Engineer: The target is a lipocalin-like domain-containing protein from an Acidobacteriota bacterium.
Target sequence: MDDYSGMYAFIRDGEFLQLTIEEAGRVTGFISRYGDLESDRGVFLDQFFKQGKLEGNKLTFTTDTVHSVWYEFKGSVDRGQGKDRTEEDYYVIRGTLTENTIDANKKTSARTRQVAFKSFPLDAALPKTSN
Starting binder, a 76-residue minibinder: NPPKVTPEEIEEILEEHMQYVEEVAGLPDKEEKIKEVKQKFAELFEEIKELPPEKSKQYSLLFYHKKAFAVIKLYQ

Here is the predicted structure of the unmutated complex.
């Protein structure tokens, strides 16, 4: 039985997506991203899932709105090129990501892109340099 | 040219940030402190990127995992 919980790359270097597969196919998590506005300079924006669901390998989620942006995702989780969970790219989230932006007039525009978010190695593979 | 911060110092700074996250998580009015924490993480990530490629990759991974825990802790 696959467990897709874990961390995945997002769009830009330094950004990531955290997933947790809960009971009955409910998915929780958040996206950590950089903002695009001057007011967001120098910080990460953290957007929690409002809804998330896994049916088989089919994944969908939506996020809360943070600084006028919210995301929708529809796609699947598949095996990647990694040999096991100690390697990157063991799983890949592939699908359609829609970025919804709400302007000052409360009008929403959408940008849609095809994405492939590769999994990070599990926590056990992290460096252990402290004693 | 050597990095400004050693890998050992990265781990120490991350631990200091995680201790500060615990302090902030316990506060009743923490919005400005959360912003400060996020700035500290962003600044540290820039230092991690200055490490040699193999170390930078290793410590970026540590950074991502610690930051994810911090975010979850702060927004509980």
């Amino acid at each position: 039985m696959d467990d897709y919980s874990g961390m995945y790359a997002f769009i830009r270097d330094g950004e990531f997506l955290q997933l947790t597969i809960e009971e009955a196919g409910r998915v929780t998590g958040f996206i950590s991203r950089y903002g695009d506005l001057e007011s967001d300079r120098g910080v990460f924006l953290d957007q929690f899932f409002k809804q998330g669901k896994l049916e088989g390998n089919k994944l969908t989620f939506t996020t809360d709105t943070v600084h006028s942006v919210w995301y929708e995702f529809k796609g699947s989780v598949d095996r990647g090129q990694g040999k096991d969970r100690t390697e990157e790219d063991y799983y890949v989230i592939r699908g359609t990501l829609t970025e919804n932006t709400i302007d000052a007039n409360k009008k929403t525009s959408a940008r849609t892109r095809q994405v492939a978010f590769k999994s990070f190695p599990l926590d056990a593979a992290l460096p252990k340099t402290s004693n | 040219n050597p990095p400004k911060v050693t890998p050992e110092e990265i781990e120490e700074i991350l631990e200091e940030h995680m201790q500060y996250v615990e302090e902030v998580a316990g506060l009743p009015d923490k919005e400005e402190k959360i912003k400060e924490v996020k700035q500290k993480f962003a600044e540290l990530f820039e230092e991690i990127k200055e490490l040699p490629p193999e170390k930078s990759k290793q410590y970026s991974l540590l950074f991502y995992h610690k930051k994810a825990f911090a975010v979850i802790k702060l927004y509980q």
Both the structures and the verdicts on binding here are computed, read from modelled complexes and how well their interfaces score, and nothing has been measured.

Engineer: The first trial is A68P, in the binder's third helix. Ala68 packs against the target's Met7, Phe16 and Phe30, all on strands. How's binding affected by this substitution?

Analyst: Negatively, and by a wide margin, in the predictions. The starting design stays the current lead. Pro68 keeps only the contact with the target's Phe16, and the whole binder settles in a different pose. A likely reason is that proline has no backbone NH to give to the helix's hydrogen bonding, so it tends to disrupt a helix from within.

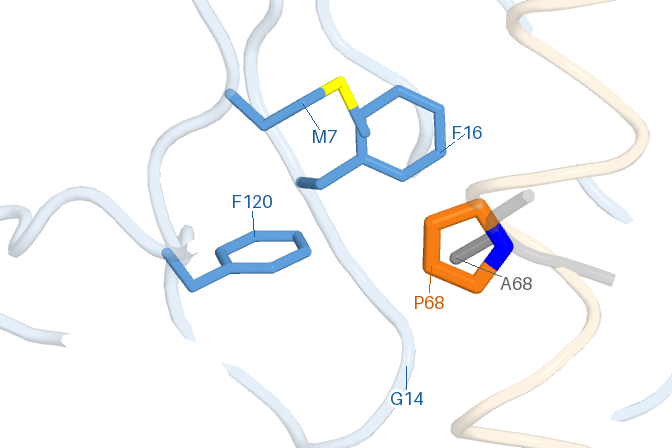
Close-up of A68P, the old binder laid onto the new pose, with the old side chain gray, the new one orange and the target's Met7, Gly14, Phe16 and Phe120 blue. Each close-up shows one of several predicted models, with close polar atoms joined by dashes; some don't hold up in repeat predictions, and the text doesn't count them.

Engineer: Next is F41P, in the binder's second helix. Phe41 only grazes the target's Phe44, a loop residue. What's the likely effect?

Analyst: Likely a large loss in binding, so the lead is unchanged. The contacts alone wouldn't suggest it: Pro41 packs against the target's Phe44, and the binder's Ala42 picks up the target's Gly42. The cost probably lies in the binder itself, since proline fits poorly inside a helix.

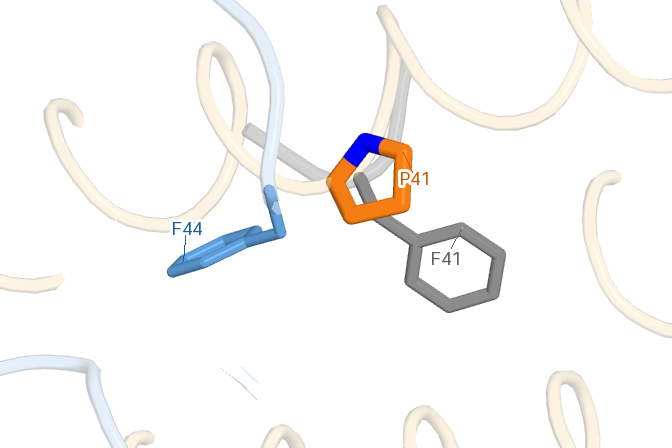
Close-up of F41P, with the target's Phe44 drawn.

Engineer: The next trial is H65Y, on the third helix. His65 packs against the target's Met7, Asp123 and Leu126, and its side chain hydrogen-bonds to the backbone of the target's Pro121. Which direction does the affinity for the target move?

Analyst: Upward, by prediction, and plainly so. The design with Tyr65 becomes the current lead. The tyrosine keeps the hydrogen bond to the backbone of Pro121 and the packing on Met7 and Leu126, and it trades the contact with Asp123 for one with Phe120. My inference is that a larger aromatic side chain, still able to hydrogen-bond, suits this mostly greasy patch better than histidine does.

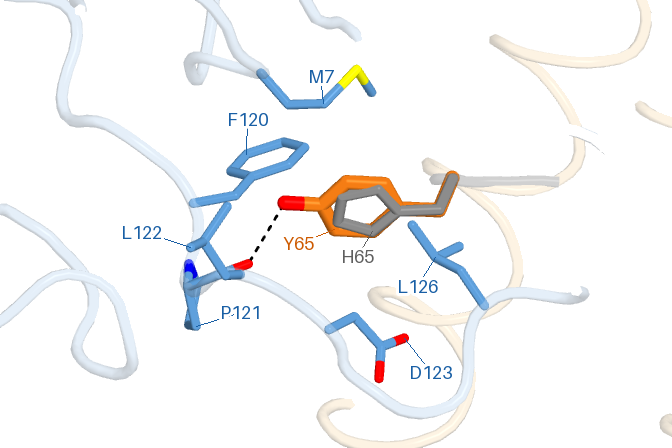
Close-up of H65Y, with the target's Met7, Phe120, Pro121, Leu122, Asp123 and Leu126 drawn.

Engineer: Back to the second helix, with A42L. Ala42 is a small residue packing against the target's Phe44. Is the A42L variant predicted to strengthen or weaken binding to the target?

Analyst: Predicted to weaken it, severely. The lead keeps Ala42. The model doesn't settle on a trustworthy placement for this variant, so there are no contacts for Leu42 that I could reason from. Leucine is greasy, as is the neighbouring Phe44, so polarity doesn't account for the loss. The cause stays open.

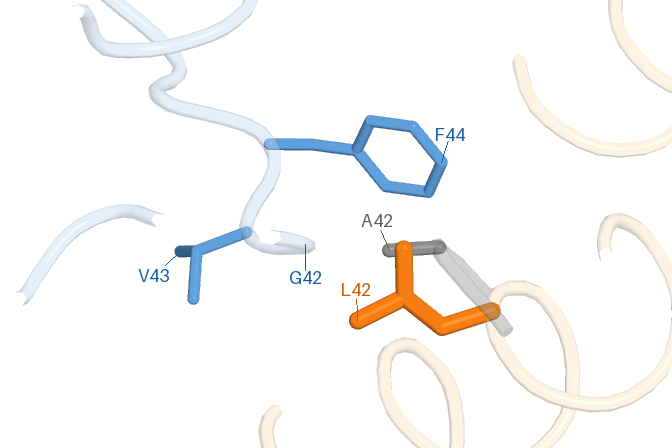
Close-up of A42L, with the target's Gly42, Val43 and Phe44 drawn.

Engineer: Now V71L, towards the end of the third helix. Val71 packs against three strand residues of the target: Phe30, Asp46 and Phe48. I only have budget for variants that improve binding. Does V71L qualify?

Analyst: It doesn't; predicted binding goes down, clearly though not drastically. Val71 stays in the lead. Leu71 still packs on the target's Phe30 and Asp46 but loses Phe48, while the binder's Gln58 gains a contact with the target's Pro127. The two side chains are equally greasy, so the difference is probably one of size and shape, with valine the better fit among these three residues.

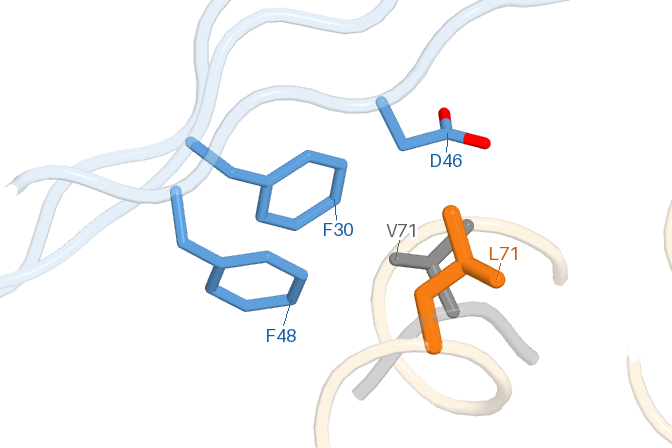
Close-up of V71L, with the target's Phe30, Asp46 and Phe48 drawn.

Engineer: The next substitution is F63L, also on the third helix. Phe63 packs against the target's Phe44. Does the F63L variant enhance binding of the binder to the target?

Analyst: No, it reduces binding, and the predicted drop is large. Phe63 remains. Leu63 holds no lasting contact with the target, the binder shifts in its pose, and the binder's Lys67 loses its salt bridge with the target's Asp46. Leucine is greasy too, but it has no aromatic ring to set against Phe44, which may be why the contact goes.

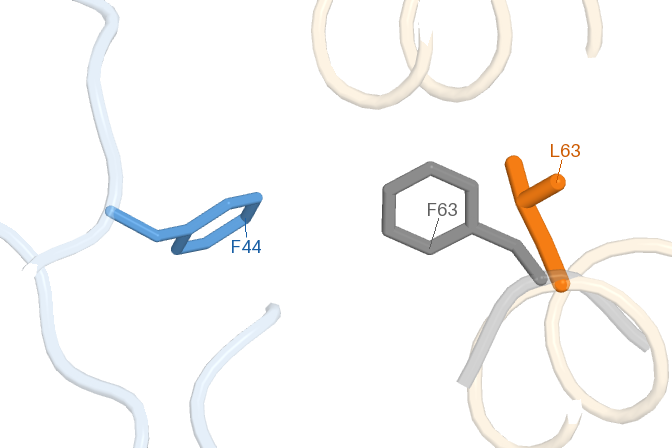
Close-up of F63L, with the target's Phe44 drawn.

Engineer: This trial makes two changes together, A42F and E47K, both on the second helix. Ala42 packs on the target's Phe44, and Glu47 has no steady contact with the target. How's binding affected by the pair?

Analyst: Positively, in the predictions, by a clear step. The design with both changes becomes the current lead. Phe42 reaches the target's Tyr34, Gly42, Val43 and Phe44, where alanine touched only the last. Lys47 makes no steady contact, just as Glu47 didn't. Elsewhere, the binder's Gln58 packs on the target's Pro127 and its Ile72 on Gln18. The larger aromatic surface at position 42 is a plausible source of the gain, but the two substitutions arrive together, so this trial can't divide the credit.

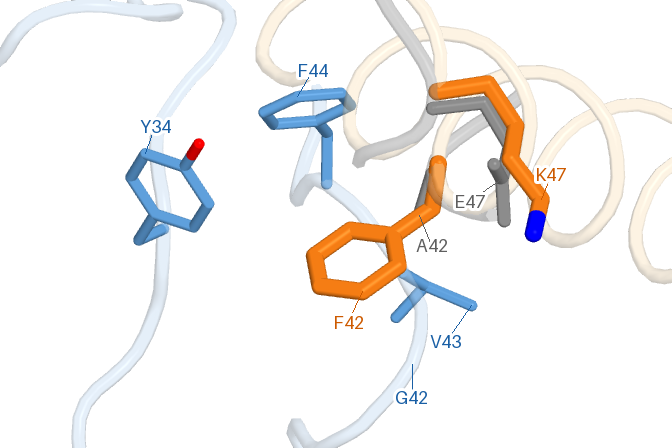
Close-up of A42F and E47K, with the target's Tyr34, Gly42, Val43 and Phe44 drawn.

Engineer: Next, E8R on the first helix. It reverses a charge at a residue with no steady contact with the target. What's the likely effect?

Analyst: Likely no real change, so the lead keeps Glu8. Arg8 finds no steady partner on the target either. With neither side chain engaged, the swap of charge seems to have little to act on.

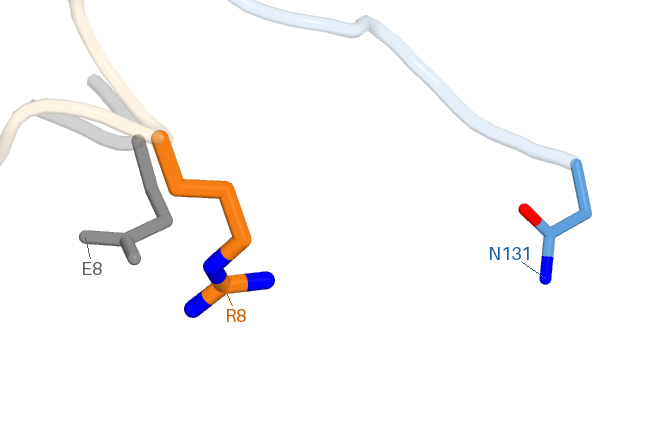
Close-up of E8R, with the target's Asn131 drawn.

Engineer: Position 42 again, this time F42Q. In the current lead, Phe42 packs on the target's Tyr34, Gly42, Val43 and Phe44. Which direction does the affinity for the target move?

Analyst: Downward, by prediction, and plainly. Phe42 stays. Gln42 gains a hydrogen bond to the target's Tyr34 and still packs on Tyr34 and Gly42, but it gives up Val43 and Phe44. Around it, the binder's Phe45 and Phe63 also lose their contacts with Phe44, and Gln58 loses Pro127; only Lys38 gains, by packing on Phe44. The likely reading is that one hydrogen bond doesn't repay the greasy contact lost here. It also suggests that Phe42 matters to the lead, whatever Lys47 adds.

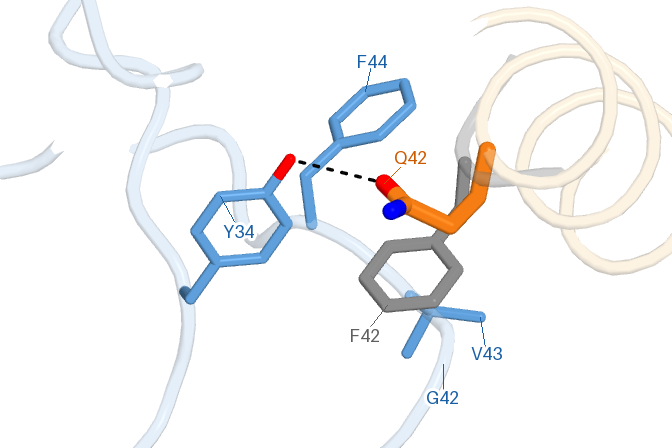
Close-up of F42Q, with the target's Tyr34, Gly42, Val43 and Phe44 drawn.

Engineer: Another pair: F42W on the second helix with Y59H on the third. Phe42 has the same four target contacts as before, and Tyr59 has no steady one in the current lead. Is this variant predicted to strengthen or weaken binding to the target?

Analyst: Predicted to weaken it, by a clear amount, so neither change is kept. Trp42 packs on the same four target residues as phenylalanine did, and His59 touches the target no more steadily than Tyr59. The contacts therefore don't explain the loss, and since the changes come together, neither can be singled out for blame.

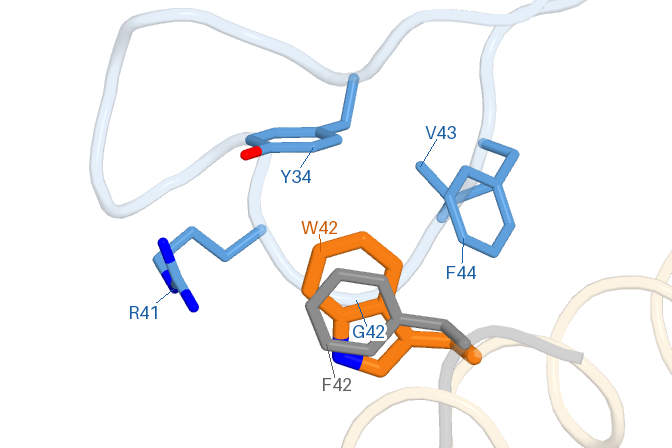
Close-up of F42W, with the target's Tyr34, Arg41, Gly42, Val43 and Phe44 drawn.

Engineer: Now L61F, on the third helix. Leu61 packs against the target's Phe120, Pro121 and Leu126, all in loops. I only have budget for variants that improve binding. Does L61F qualify?

Analyst: It doesn't; predicted binding is flat, and Leu61 stays. Phe61 keeps Phe120 and Pro121 but drops Leu126, and the binder's Ile72 loses its contact with the target's Gln18. One greasy side chain replaces another, which probably explains why so little changes.

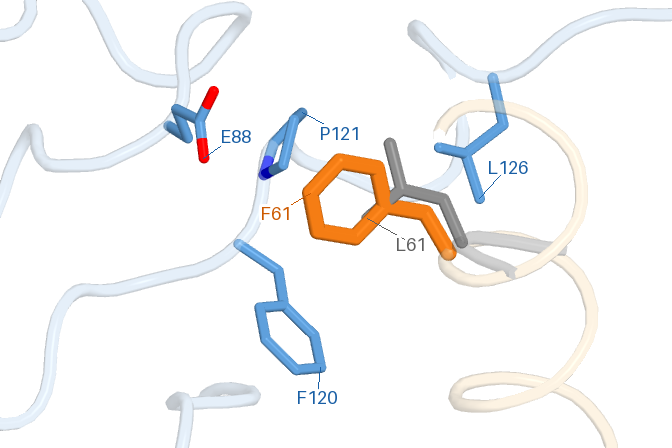
Close-up of L61F, with the target's Glu88, Phe120, Pro121 and Leu126 drawn.

Engineer: The next trial joins E8T on the first helix to K57H on the third. Glu8 has no steady contact with the target, while Lys57 forms a salt bridge with the target's Glu88. Does the variant enhance binding of the binder to the target?

Analyst: No, binding is unaltered in the predictions, and the lead carries on without either change. Thr8 makes no steady contact, and His57 merely brushes Glu88, so the salt bridge is gone. Histidine is mostly uncharged at neutral pH, which makes it a weaker partner for an acid. That the loss costs nothing visible hints that this bridge contributes little, though a small compensation from E8T can't be excluded.

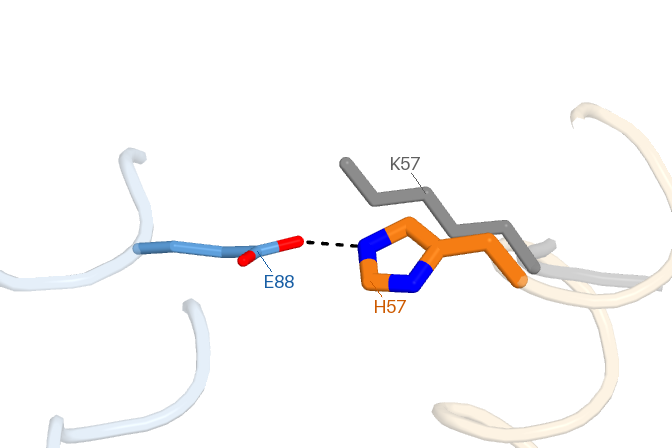
Close-up of K57H, with the target's Glu88 drawn.

Engineer: Back to position 68, with A68G. Ala68 packs on the target's Met7, Phe16 and Phe30. How's binding affected by removing its methyl group?

Analyst: It isn't, really, according to the predictions. Ala68 stays. Gly68 has only faint contact with the same three residues, while the binder's Tyr65 adds packing on the target's Pro121. The alanine methyl is small, so there is probably little contact to lose.

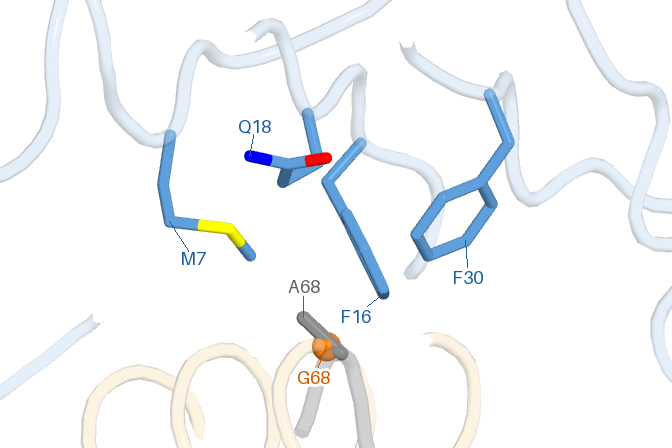
Close-up of A68G, with the target's Met7, Phe16, Gln18 and Phe30 drawn.

Engineer: Next is F41Y, which adds a hydroxyl group to a second-helix residue that only skims the target's Phe44. What's the likely effect?

Analyst: Likely a loss in binding, a plain one, so Phe41 remains. Tyr41 skims Phe44 just as lightly, and the one listed change is elsewhere: the binder's Gln58 no longer packs on the target's Pro127. That is thin evidence, and the contacts don't really explain the result.

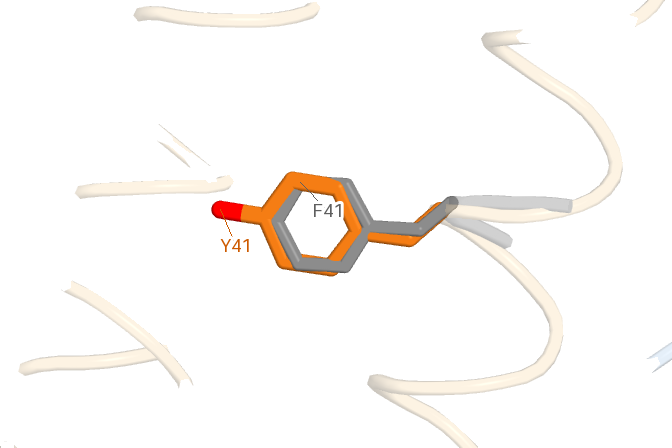
Close-up of F41Y, where no target residue is close enough to be drawn.

Engineer: Then Q39E, on the same helix. Gln39 lightly touches the target's Gly42 and Val43. Which direction does the affinity for the target move?

Analyst: Nowhere; by prediction it stays put, and so does Gln39. Glu39 packs on Val43 a little more firmly. The substitution adds a negative charge, but it gains no charged partner on the target, which fits a flat result.

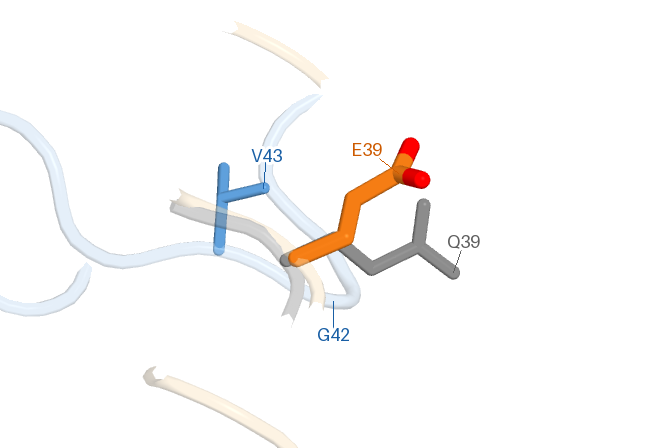
Close-up of Q39E, with the target's Gly42 and Val43 drawn.

Engineer: The next substitution is K38N, one position earlier. Lys38 forms a salt bridge with the target's Asp46. Is the K38N variant predicted to strengthen or weaken binding to the target?

Analyst: Predicted to strengthen it, clearly. The design with Asn38 becomes the current lead. Asn38 swaps the salt bridge for a hydrogen bond to Asp46, packs on the target's Phe44, and forms a hydrogen bond with Phe44, backbone to backbone. The binder's Gln39, Phe41 and Tyr75 gain contacts with the target's Val43, Phe44 and Asp46 respectively. There are losses as well: Tyr65 leaves Phe120, Ala68 leaves Phe30 and Ile72 leaves Gln18. A reasonable inference is that the shorter, uncharged side chain allows a closer approach to this loop while still satisfying the acid.

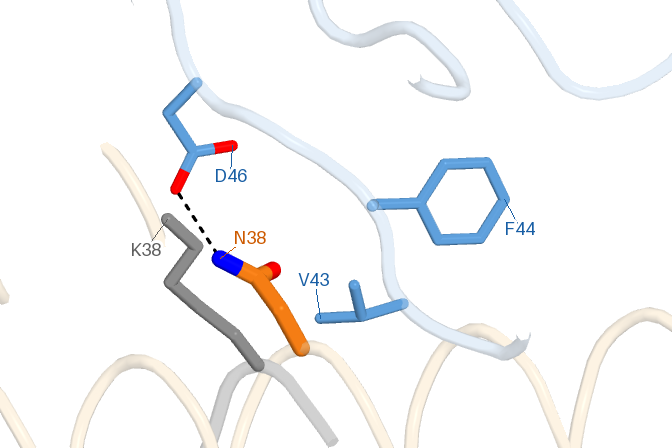
Close-up of K38N, with the target's Val43, Phe44 and Asp46 drawn.

Engineer: Now K49R, near the end of the second helix. Lys49 forms a salt bridge with the target's Asp13, in a loop. I only have budget for variants that improve binding. Does K49R qualify?

Analyst: It doesn't; predicted binding is flat, and Lys49 stays. Arg49 keeps the salt bridge and adds hydrogen bonds to the backbone of Asp13 and to the target's Tyr34. Both side chains are positively charged, so the main attraction is probably already in place with lysine.

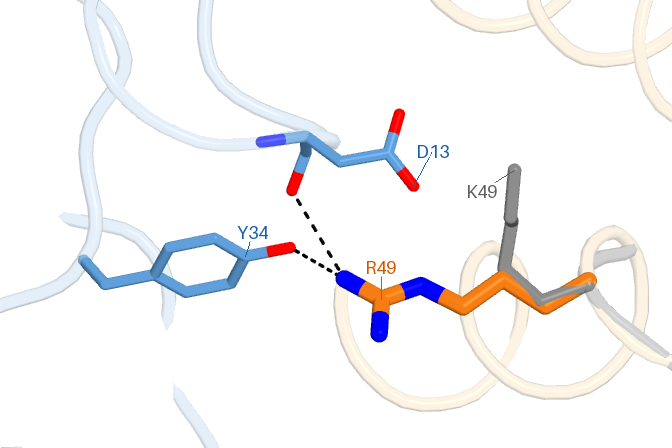
Close-up of K49R, with the target's Asp13 and Tyr34 drawn.

Engineer: Position 42 once more, with F42M. Phe42 still packs on the target's Tyr34, Gly42, Val43 and Phe44. Does the F42M variant enhance binding of the binder to the target?

Analyst: No, binding is unaltered in the predictions, so the lead keeps Phe42. Met42 packs on all four of the same residues, though the backbone hydrogen bond between the binder's Asn38 and the target's Phe44 disappears. Methionine is also large and greasy, which probably lets it stand in for the aromatic ring.

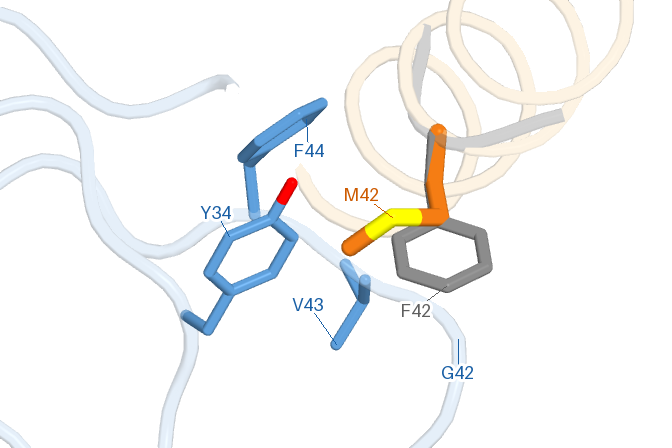
Close-up of F42M, with the target's Tyr34, Gly42, Val43 and Phe44 drawn.

Engineer: Which design is the best overall, then?

Analyst: The one carrying K38N, A42F, E47K and H65Y. It is predicted to bind far better than the starting design, with a confidently modelled interface.
Final design: NPPKVTPEEIEEILEEHMQYVEEVAGLPDKEEKIKEVNQKFFELFEKIKELPPEKSKQYSLLFYYKKAFAVIKLYQ

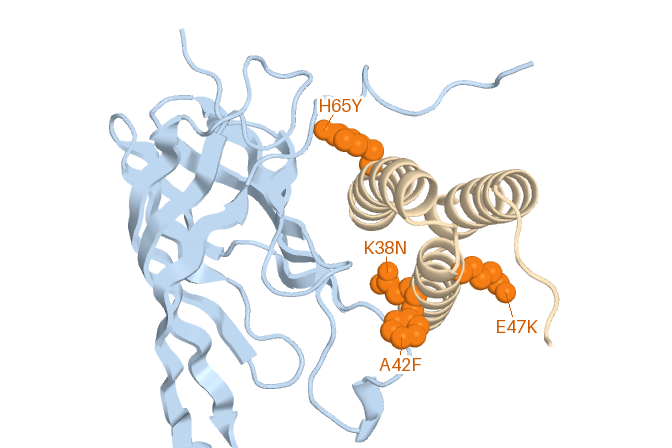
The whole final complex, target pale blue and binder pale orange, with the side chains that differ from the start as orange spheres.

Engineer: What does this target want from a binder?

Analyst: The predictions favor two helices that cover its greasy surface and meet its acids at the edges. On the second helix, position 42 needs a large, greasy side chain against Tyr34, Val43 and Phe44 of the target. Phenylalanine and methionine both serve, and glutamine falls short. Greasiness isn't a sufficient rule, though: leucine fails badly in the earlier background, and tryptophan loses when paired with Y59H. Asparagine at 38 suits Asp46 and the Phe44 loop better than lysine, and a positive charge at 49, lysine or arginine, answers Asp13.

On the third helix, tyrosine at 65 is favored over histidine beside Met7 and Pro121. Phenylalanine at 63 is worth keeping against Phe44, as is valine at 71 among Phe30, Asp46 and Phe48. Position 61 accepts leucine or phenylalanine, and 68 accepts alanine or glycine. Tyr64 and Lys67 also make many of the modelled contacts, but no substitution tests them.

Avoid proline inside either helix, as 41 and 68 both show, and leave Phe41 alone, since even tyrosine costs binding there. Expect little from position 8, from a charge at 39, or probably from the salt bridge to Glu88. The share owed to E47K remains unknown.